Researcher: The target is an HTH lysR-type domain-containing protein from Eubacteriales: MNKQKKQLHYTLTLRIYGEDKCFGPGIAELLERVDEFKSLRQATISMEMAYSKAWRVIKTAEQSLGFPLLTSTTGGRGGGGAELTPQARDFLERFRNFEEAVRGYADEAFLEIIG

The starting minibinder is: LSVEIRVRIVDDEGPEAALREDFFGDLADVPDQTPEEQQIFFDILARLVAENADNPNVTYSELVDQALAEHAVEVAALRAARGQ

A model of the two together, with the target as the first chain:
């Protein structure tokens, strides 16, 4: 009877802090889903996230980052349509590019040194 | 602003939980809410939008700020009444 050794893995998380956590993979995913659905409400439904929680997270991030994240496309009922601001889109793209670069190095180093 | 890069080395039993915790950690500072608590926020925001439909001096973002403030007070009162 062969016992298989436990295999080691790594996880990697990139976060940006102001006074507290202000941007990370959770917020990045939320913004990406807003961009996909053109709707914060639909984005939050898809993530099983409370709508008021999403707004609070967004407002905190905006305050720390110093620019708006969502356009005010409507004052609609039910928290209707929204799009990413140009600043948010640029920041999100840079965040994902940096994350991807760091993960690429980590994959290679983990395989060579640990794995 | 500062940047954190967190790397964890885990065994086969650890990756799922570690990944979930790390991935959603930037969302965790805001507590979860019941469906009733979520509905309260929708109702507050809808009321504020309606009350200000003809007011050019208030932005939607400001109405959201006000709705978040009112919601926090109402949820706290609701939970206190229920011993939560």
């Amino acid at each position: 009877m062969n016992k298989q050794k436990k295999q080691l893995h790594y996880t990697l998380t990139l976060r940006i802090y102001g006074e507290d956590k202000c941007f990370g993979p959770g917020i990045a995913e939320l913004l990406e889903r807003v961009d996909e659905f053109k709707s914060l409400r639909q984005a939050t439904i898809s993530m099983e996230m409370a709508y008021s929680k999403a707004w609070r997270v967004i407002k905190t991030a905006e305050q720390s980052l110093g620019f708006p994240l969502l356009t005010s496309t409507t004052g609609g009922r039910g928290g209707g349509g929204a799009e990413l601001t140009p600043q948010a889109r640029d920041f999100l793209e840079r965040f994902r590019n940096f994350e991807e670069a760091v993960r690429g190095y980590a994959d290679e180093a983990f395989l060579e040194i640990i794995g | 602003l500062s940047v954190e890069i967190r790397v964890r080395i885990v065994d086969d039993e650890g990756p799922e939980a570690a990944l979930r915790e790390d991935f959603f950690g930037d969302l965790a500072d805001v507590p979860d809410q019941t469906p009733e608590e979520q509905q309260i926020f929708f109702d507050i925001l809808a009321r504020l939008v309606a009350e200000n439909a003809d007011n050019p001096n208030v932005t939607y973002s400001e109405l959201v700020d006000q709705a978040l403030a009112e919601h926090a007070v109402e949820v706290a009162a609701l939970r206190a009444a229920r011993g939560q």

Modeller: Every structure and binding effect here is a computational prediction, not a measurement.

Researcher: Binder Ile5 sits against target Leu12, Leu14, Phe98 and Val102, and binder Ser61 hydrogen-bonds to target Lys59. What would you expect from isoleucine 5 to glutamate with serine 61 to tryptophan?

Modeller: Expect weaker binding, with no reliable pose. Burying a charge in that hydrophobic patch is probably costly, though either replacement could be responsible.

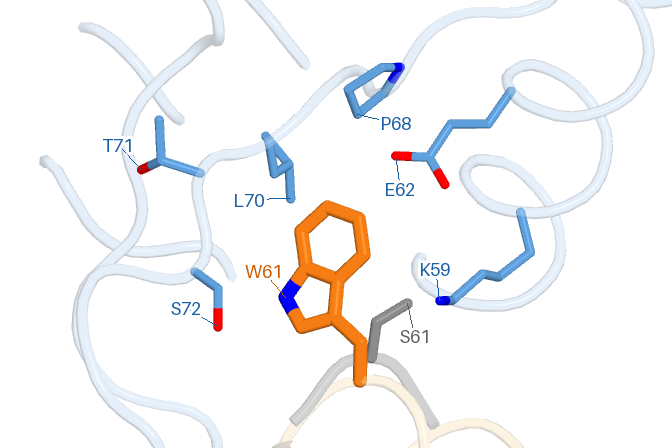
Serine 61 to tryptophan, overlaid on the earlier pose near target Lys59 and Leu70, with the old side chain gray, the new orange and the target's residues blue. Here and below, any dashes link polar atoms that lie close in one sampled model; the discussion ignores those that don't recur across predictions.

Researcher: Binder Tyr60 rests on target Trp55. How does predicted binding shift, if at all, with tyrosine 60 to leucine?

Modeller: It hardly shifts, so the start remains the working design. Leucine also reaches Trp55, suggesting that this contact needs no ring.

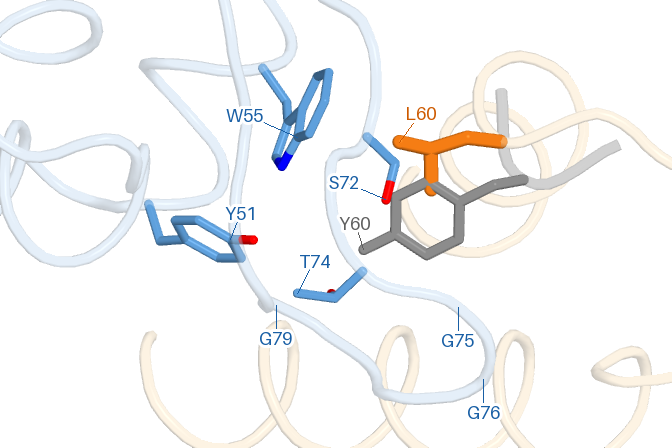
Tyrosine 60 to leucine, near target Tyr51 and Trp55.

Researcher: In the binder's first helix, Phe24 grazes target Arg15 and Met47, and Asp29 lies near target Asp20. Would phenylalanine 24 to leucine with aspartate 29 to glutamine disrupt binding?

Modeller: No, predicted binding improves greatly, and this mutant becomes the working design. Leu24 makes no lasting contact, while Gln29 lies against target Lys21 and Cys22 and hydrogen-bonds to the latter's backbone. Trading charge repulsion for a hydrogen bond plausibly helps, though neither replacement is tested alone.

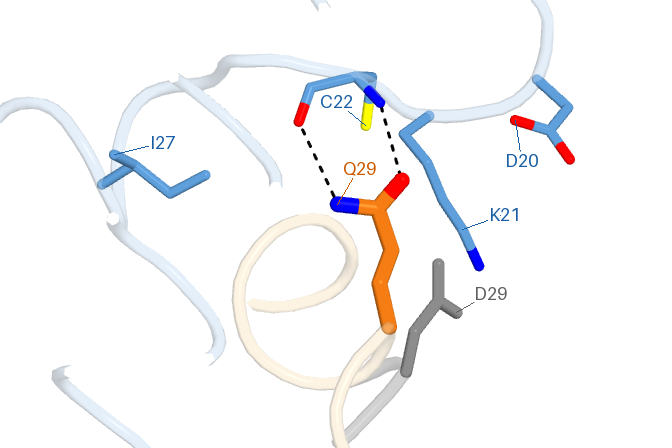
Aspartate 29 to glutamine, near target Asp20, Lys21 and Cys22.

Researcher: Binder Phe42 touches target Arg41 and Tyr51, and binder Leu68 touches target Trp55, Arg56 and Lys59. The binder's Ala69 brushes that Arg56, and its Ala53 has no steady partner. Is binding better or worse with phenylalanine 42 to tyrosine, alanine 53 to glutamate, leucine 68 to isoleucine and alanine 69 to methionine?

Modeller: Worse, by prediction. Glu53 gains a salt bridge to target Arg77, but Tyr42 loses Arg41, and Ile68 loses Lys59 and a backbone hydrogen bond to Arg56. Poorer helix packing may outweigh the new bridge.

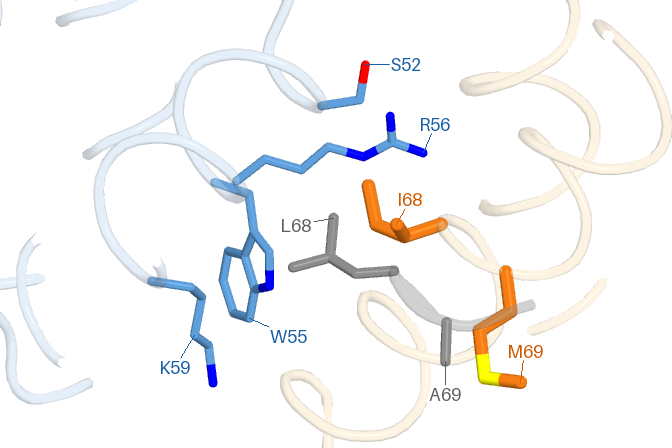
Leucine 68 to isoleucine and alanine 69 to methionine, near target Trp55 and Arg56.

Researcher: Binder Asp26 hydrogen-bonds to the backbone of target Gly24, Gly26 and Ile27. What would you expect from aspartate 26 to tryptophan?

Modeller: Expect far weaker binding, without a dependable pose. A small carboxylate suits the exposed backbone amides where a target helix begins, and tryptophan probably can neither fit there nor accept those bonds.

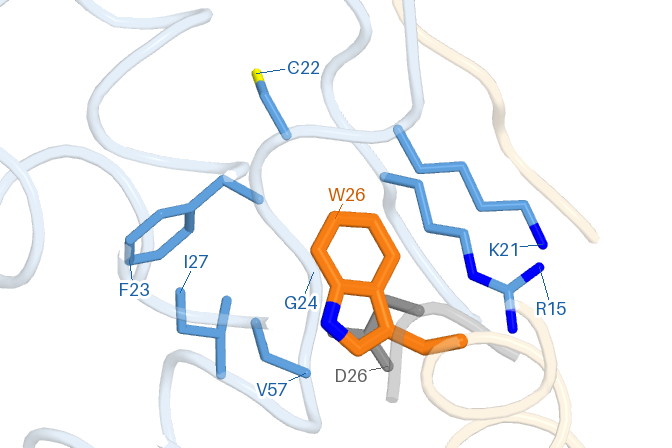
Aspartate 26 to tryptophan, near target Gly24 and Ile27.

Researcher: Binder Gln29 holds target Cys22, and Phe41, in the binder's second helix, nestles against target Tyr51, Ser52 and Trp55. How does binding shift with glutamine 29 to methionine and phenylalanine 41 to histidine?

Modeller: The prediction shifts sharply downward, and the pose is uncertain. Methionine cannot make glutamine's hydrogen bond, and histidine is more polar than phenylalanine, so both may hurt.

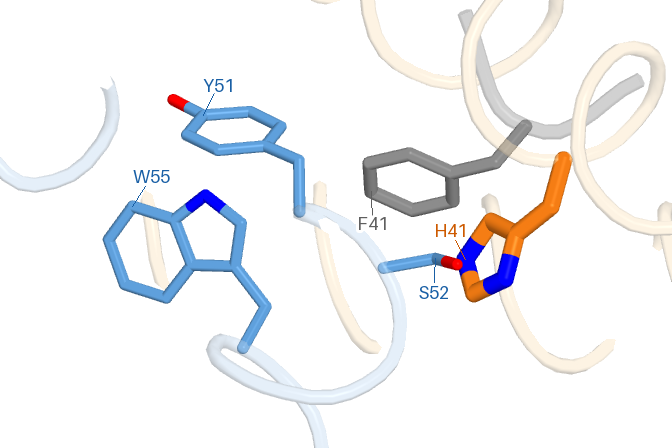
Phenylalanine 41 to histidine, overlaid on the earlier pose near target Tyr51, Ser52 and Trp55.

Researcher: Binder loop residue Gln33 also meets target Ser52, through a hydrogen bond. Would glutamine 33 to isoleucine with phenylalanine 41 to isoleucine disrupt binding?

Modeller: Yes, predicted binding falls steeply. Ile33 loses that bond, and Ile41 keeps Ser52 but misses target Tyr51 and Trp55. Spanning those aromatics may take a broad ring, although the effects aren't separated.

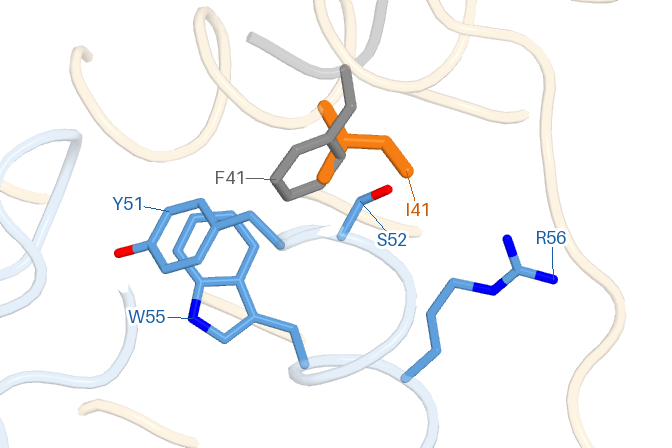
Phenylalanine 41 to isoleucine, near target Tyr51, Ser52 and Trp55.

Researcher: Binder Leu27 contacts target Gly26, Ile27, Met49 and Val57, and binder Val30 contacts target Lys53, Arg56 and Val57. Do leucine 27 to glutamine and valine 30 to histidine, plus aspartate 26 to tyrosine and glutamine 33 to serine at those hydrogen-bonding sites, leave binding better or worse?

Modeller: Far worse in the prediction, with no trustworthy pose. Losing the carboxylate while putting polar groups on a hydrophobic surface is a likely cause.

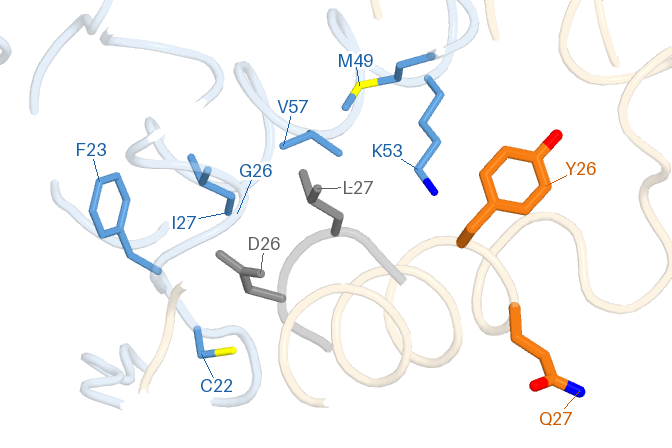
Aspartate 26 to tyrosine and leucine 27 to glutamine, overlaid on the earlier pose near target Gly26, Ile27 and Met49.

Researcher: What would you expect from phenylalanine 42 to isoleucine alone, where the ring meets target Arg41 and Tyr51?

Modeller: Expect stronger binding, making this the working design. Ile42 only skims those residues, but binder Gln33 now settles against target Ser52 and Lys53 and bonds to the latter's backbone. Less bulk may let that loop sit closer.

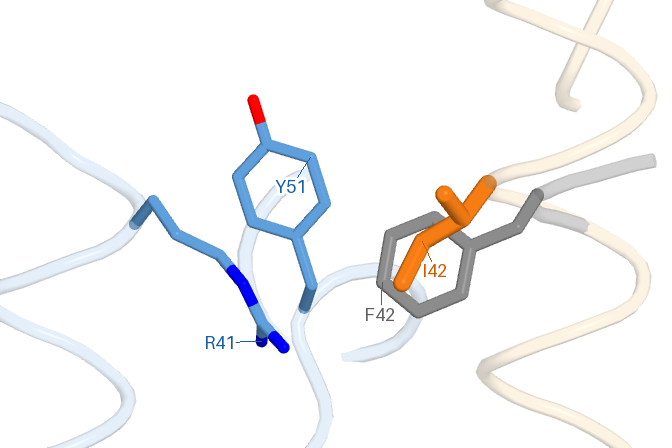
Phenylalanine 42 to isoleucine, near target Arg41 and Tyr51.

Researcher: Binder Phe23 leans on target Thr11. How does binding shift with phenylalanine 23 to arginine?

Modeller: It is predicted to shift downward. Arg23 merely brushes target Gly26 and Glu29, and binder Gln29 and Gln33 lose their bonds to the target backbone. Here arginine seems to give up packing without securing a partner.

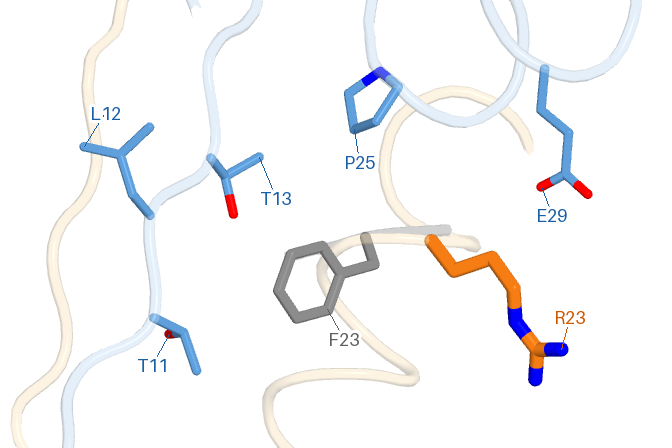
Phenylalanine 23 to arginine, near target Thr11 and Glu29.

Researcher: On the binder's strand, Glu4 pairs with the backbone of target Arg15 and hydrogen-bonds to target Tyr17. Would glutamate 4 to valine, with serine 61 to tryptophan beside target Lys59, disrupt binding?

Modeller: Yes, severely, in the model. Val4 keeps the pairing but loses the Tyr17 bond. Trp61 abandons Lys59 for target Trp55, Leu70, Thr71 and Ser72. The added packing apparently cannot repay the lost hydrogen bonds.

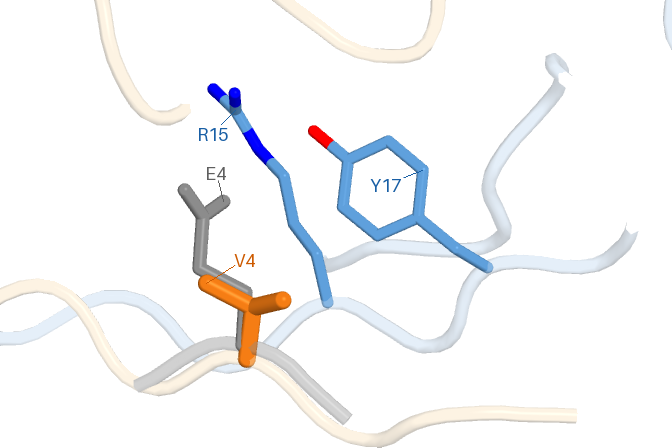
Glutamate 4 to valine, near target Arg15 and Tyr17.

Researcher: Binder Asp32 forms a salt bridge with target Lys53, which binder Val30 also touches. Is binding better or worse with valine 30 to tryptophan and aspartate 32 to serine?

Modeller: Predicted binding is much worse. The bridge disappears, and Trp30 loses target Val57 and a backbone hydrogen bond to Lys53. This loop probably needs the compact side chain, the charge, or both.

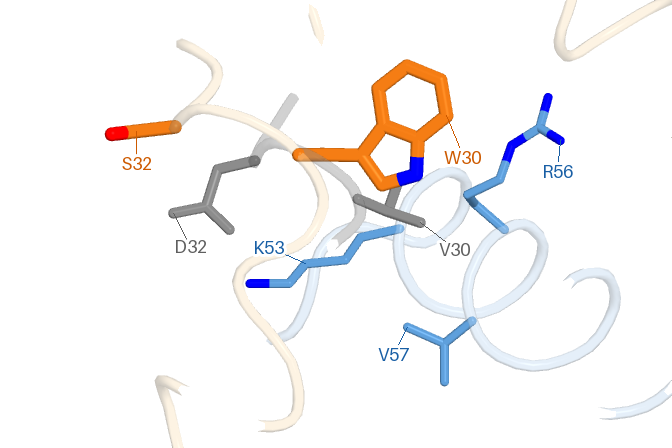
Valine 30 to tryptophan and aspartate 32 to serine, near target Lys53, Arg56 and Val57.

Researcher: Binder Arg6 pairs with the backbone of target Thr13, and binder Asp12 lightly touches target Gln7 and His9. What would you expect from arginine 6 to methionine with aspartate 12 to glutamine?

Modeller: Expect weaker binding. Met6 keeps the pairing and Gln12 still grazes His9, so the local contacts don't explain the drop.

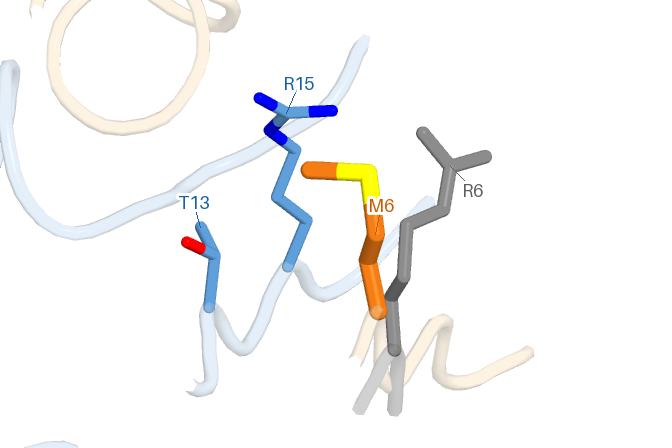
Arginine 6 to methionine, near target Thr13 and Arg15.

Researcher: How does binding shift with leucine 27 to isoleucine, in the patch around target Ile27, and phenylalanine 41 to threonine, against target Tyr51 and Trp55?

Modeller: Computed binding shifts far downward. Binder Ile27 retains only target Gly26 and Met49, and Thr41 only target Ser52. Both beta-branched side chains seem to fill their sites poorly.

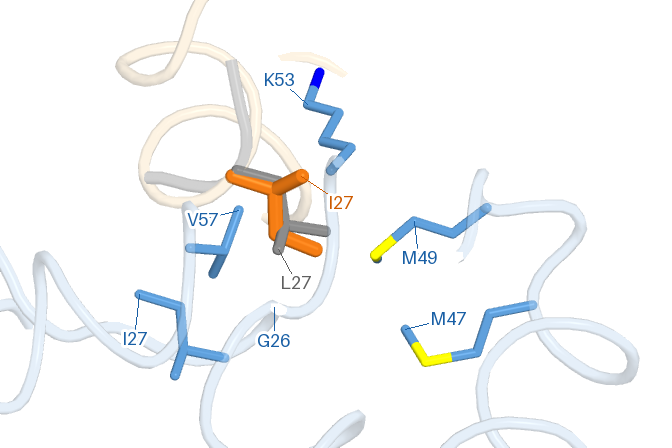
Leucine 27 to isoleucine, near target Ile27, Met49 and Val57.

Researcher: Binder Pro15 now lacks a steady contact, binder Phe23 meets target Thr11, and binder Gln33 and Gln38 cover target Ala50 through Lys53. Would proline 15 to leucine, phenylalanine 23 to arginine, glutamine 33 to valine and glutamine 38 to aspartate disrupt binding?

Modeller: No, they enhance predicted binding, and this mutant becomes the working design. Leu15 reaches target His9, and Arg23 now forms a salt bridge with target Glu29, despite lying near target Arg33. Val33 makes little contact, but Asp38 hydrogen-bonds to target Ser52 and the backbones of Tyr51 and Ser52, perhaps taking over Gln33's role. Since Arg23 hurt alone, its companions may either accommodate or outweigh it.

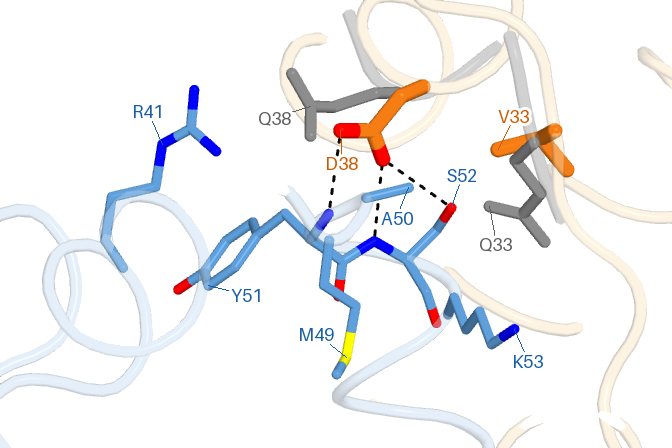
Glutamine 38 to aspartate and glutamine 33 to valine, near target Ala50, Tyr51 and Ser52.

Researcher: Binder Ile42 skims target Arg41 and Tyr51. Does isoleucine 42 to methionine leave binding better or worse?

Modeller: Neither; predicted binding is about equal, so isoleucine stays. Methionine rests on Tyr51, suggesting that either nonaromatic hydrophobic side chain serves.

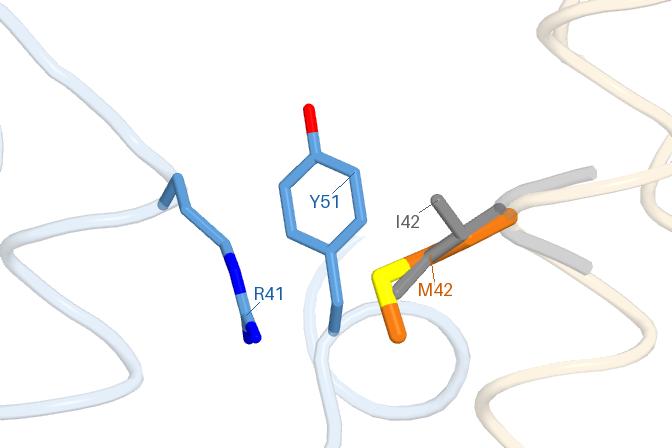
Isoleucine 42 to methionine, near target Arg41 and Tyr51.

Researcher: Binder Val49 just reaches target Gly76. What would you expect from valine 49 to arginine?

Modeller: Expect roughly unchanged binding, so valine stays. Arg49 and binder Tyr60 gain contacts with target Gly79, but that glycine-rich stretch may be too flexible to reward them.

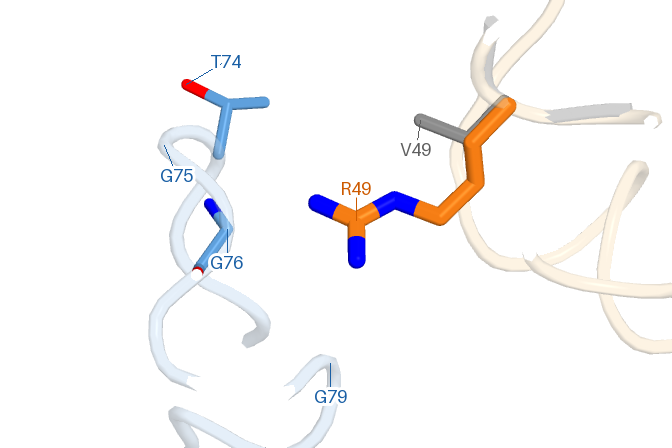
Valine 49 to arginine, near target Gly76 and Gly79.

Researcher: Which design is best overall?

Modeller: The working design, carrying Leu15, Arg23, Leu24, Gln29, Val33, Asp38 and Ile42. It has a confidently modelled interface and is predicted to bind far better than the start: LSVEIRVRIVDDEGLEAALREDRLGDLAQVPDVTPEEDQIFIDILARLVAENADNPNVTYSELVDQALAEHAVEVAALRAARGQ

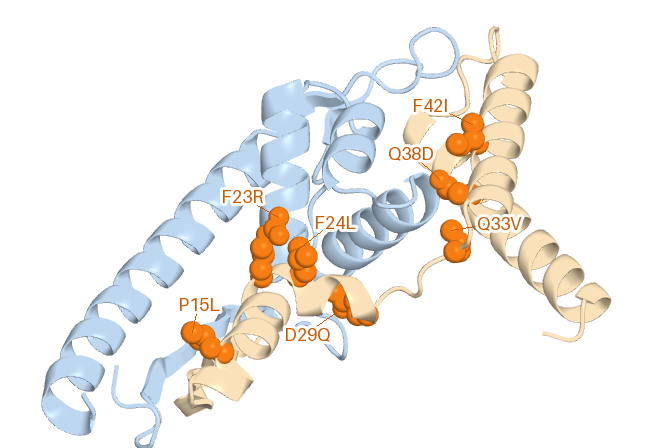
The final complex, with the target pale blue, the binder pale orange and side chains that differ from the start as orange spheres.

Researcher: What does this target want from a binder?

Modeller: The predictions favor a binder strand paired with the target's, with hydrophobic side chains at 5, 7 and 9. They favor hydrogen-bond acceptors facing target backbone at binder Asp26, Gln29 and Asp38, with the clearest evidence for Asp26. Binder Leu27 and Val30 suit the patch around target Val57, binder Phe41 spans target Tyr51 and Trp55, and binder Asp32 and Ser61 engage target Lys53 and Lys59. Binder position 42 does best with isoleucine or methionine.

Though mostly from combined replacements, the predictions argue against acids at binder positions 5 and 29, bulky rings at 26, 30 and 61, and smaller or more polar side chains at 41.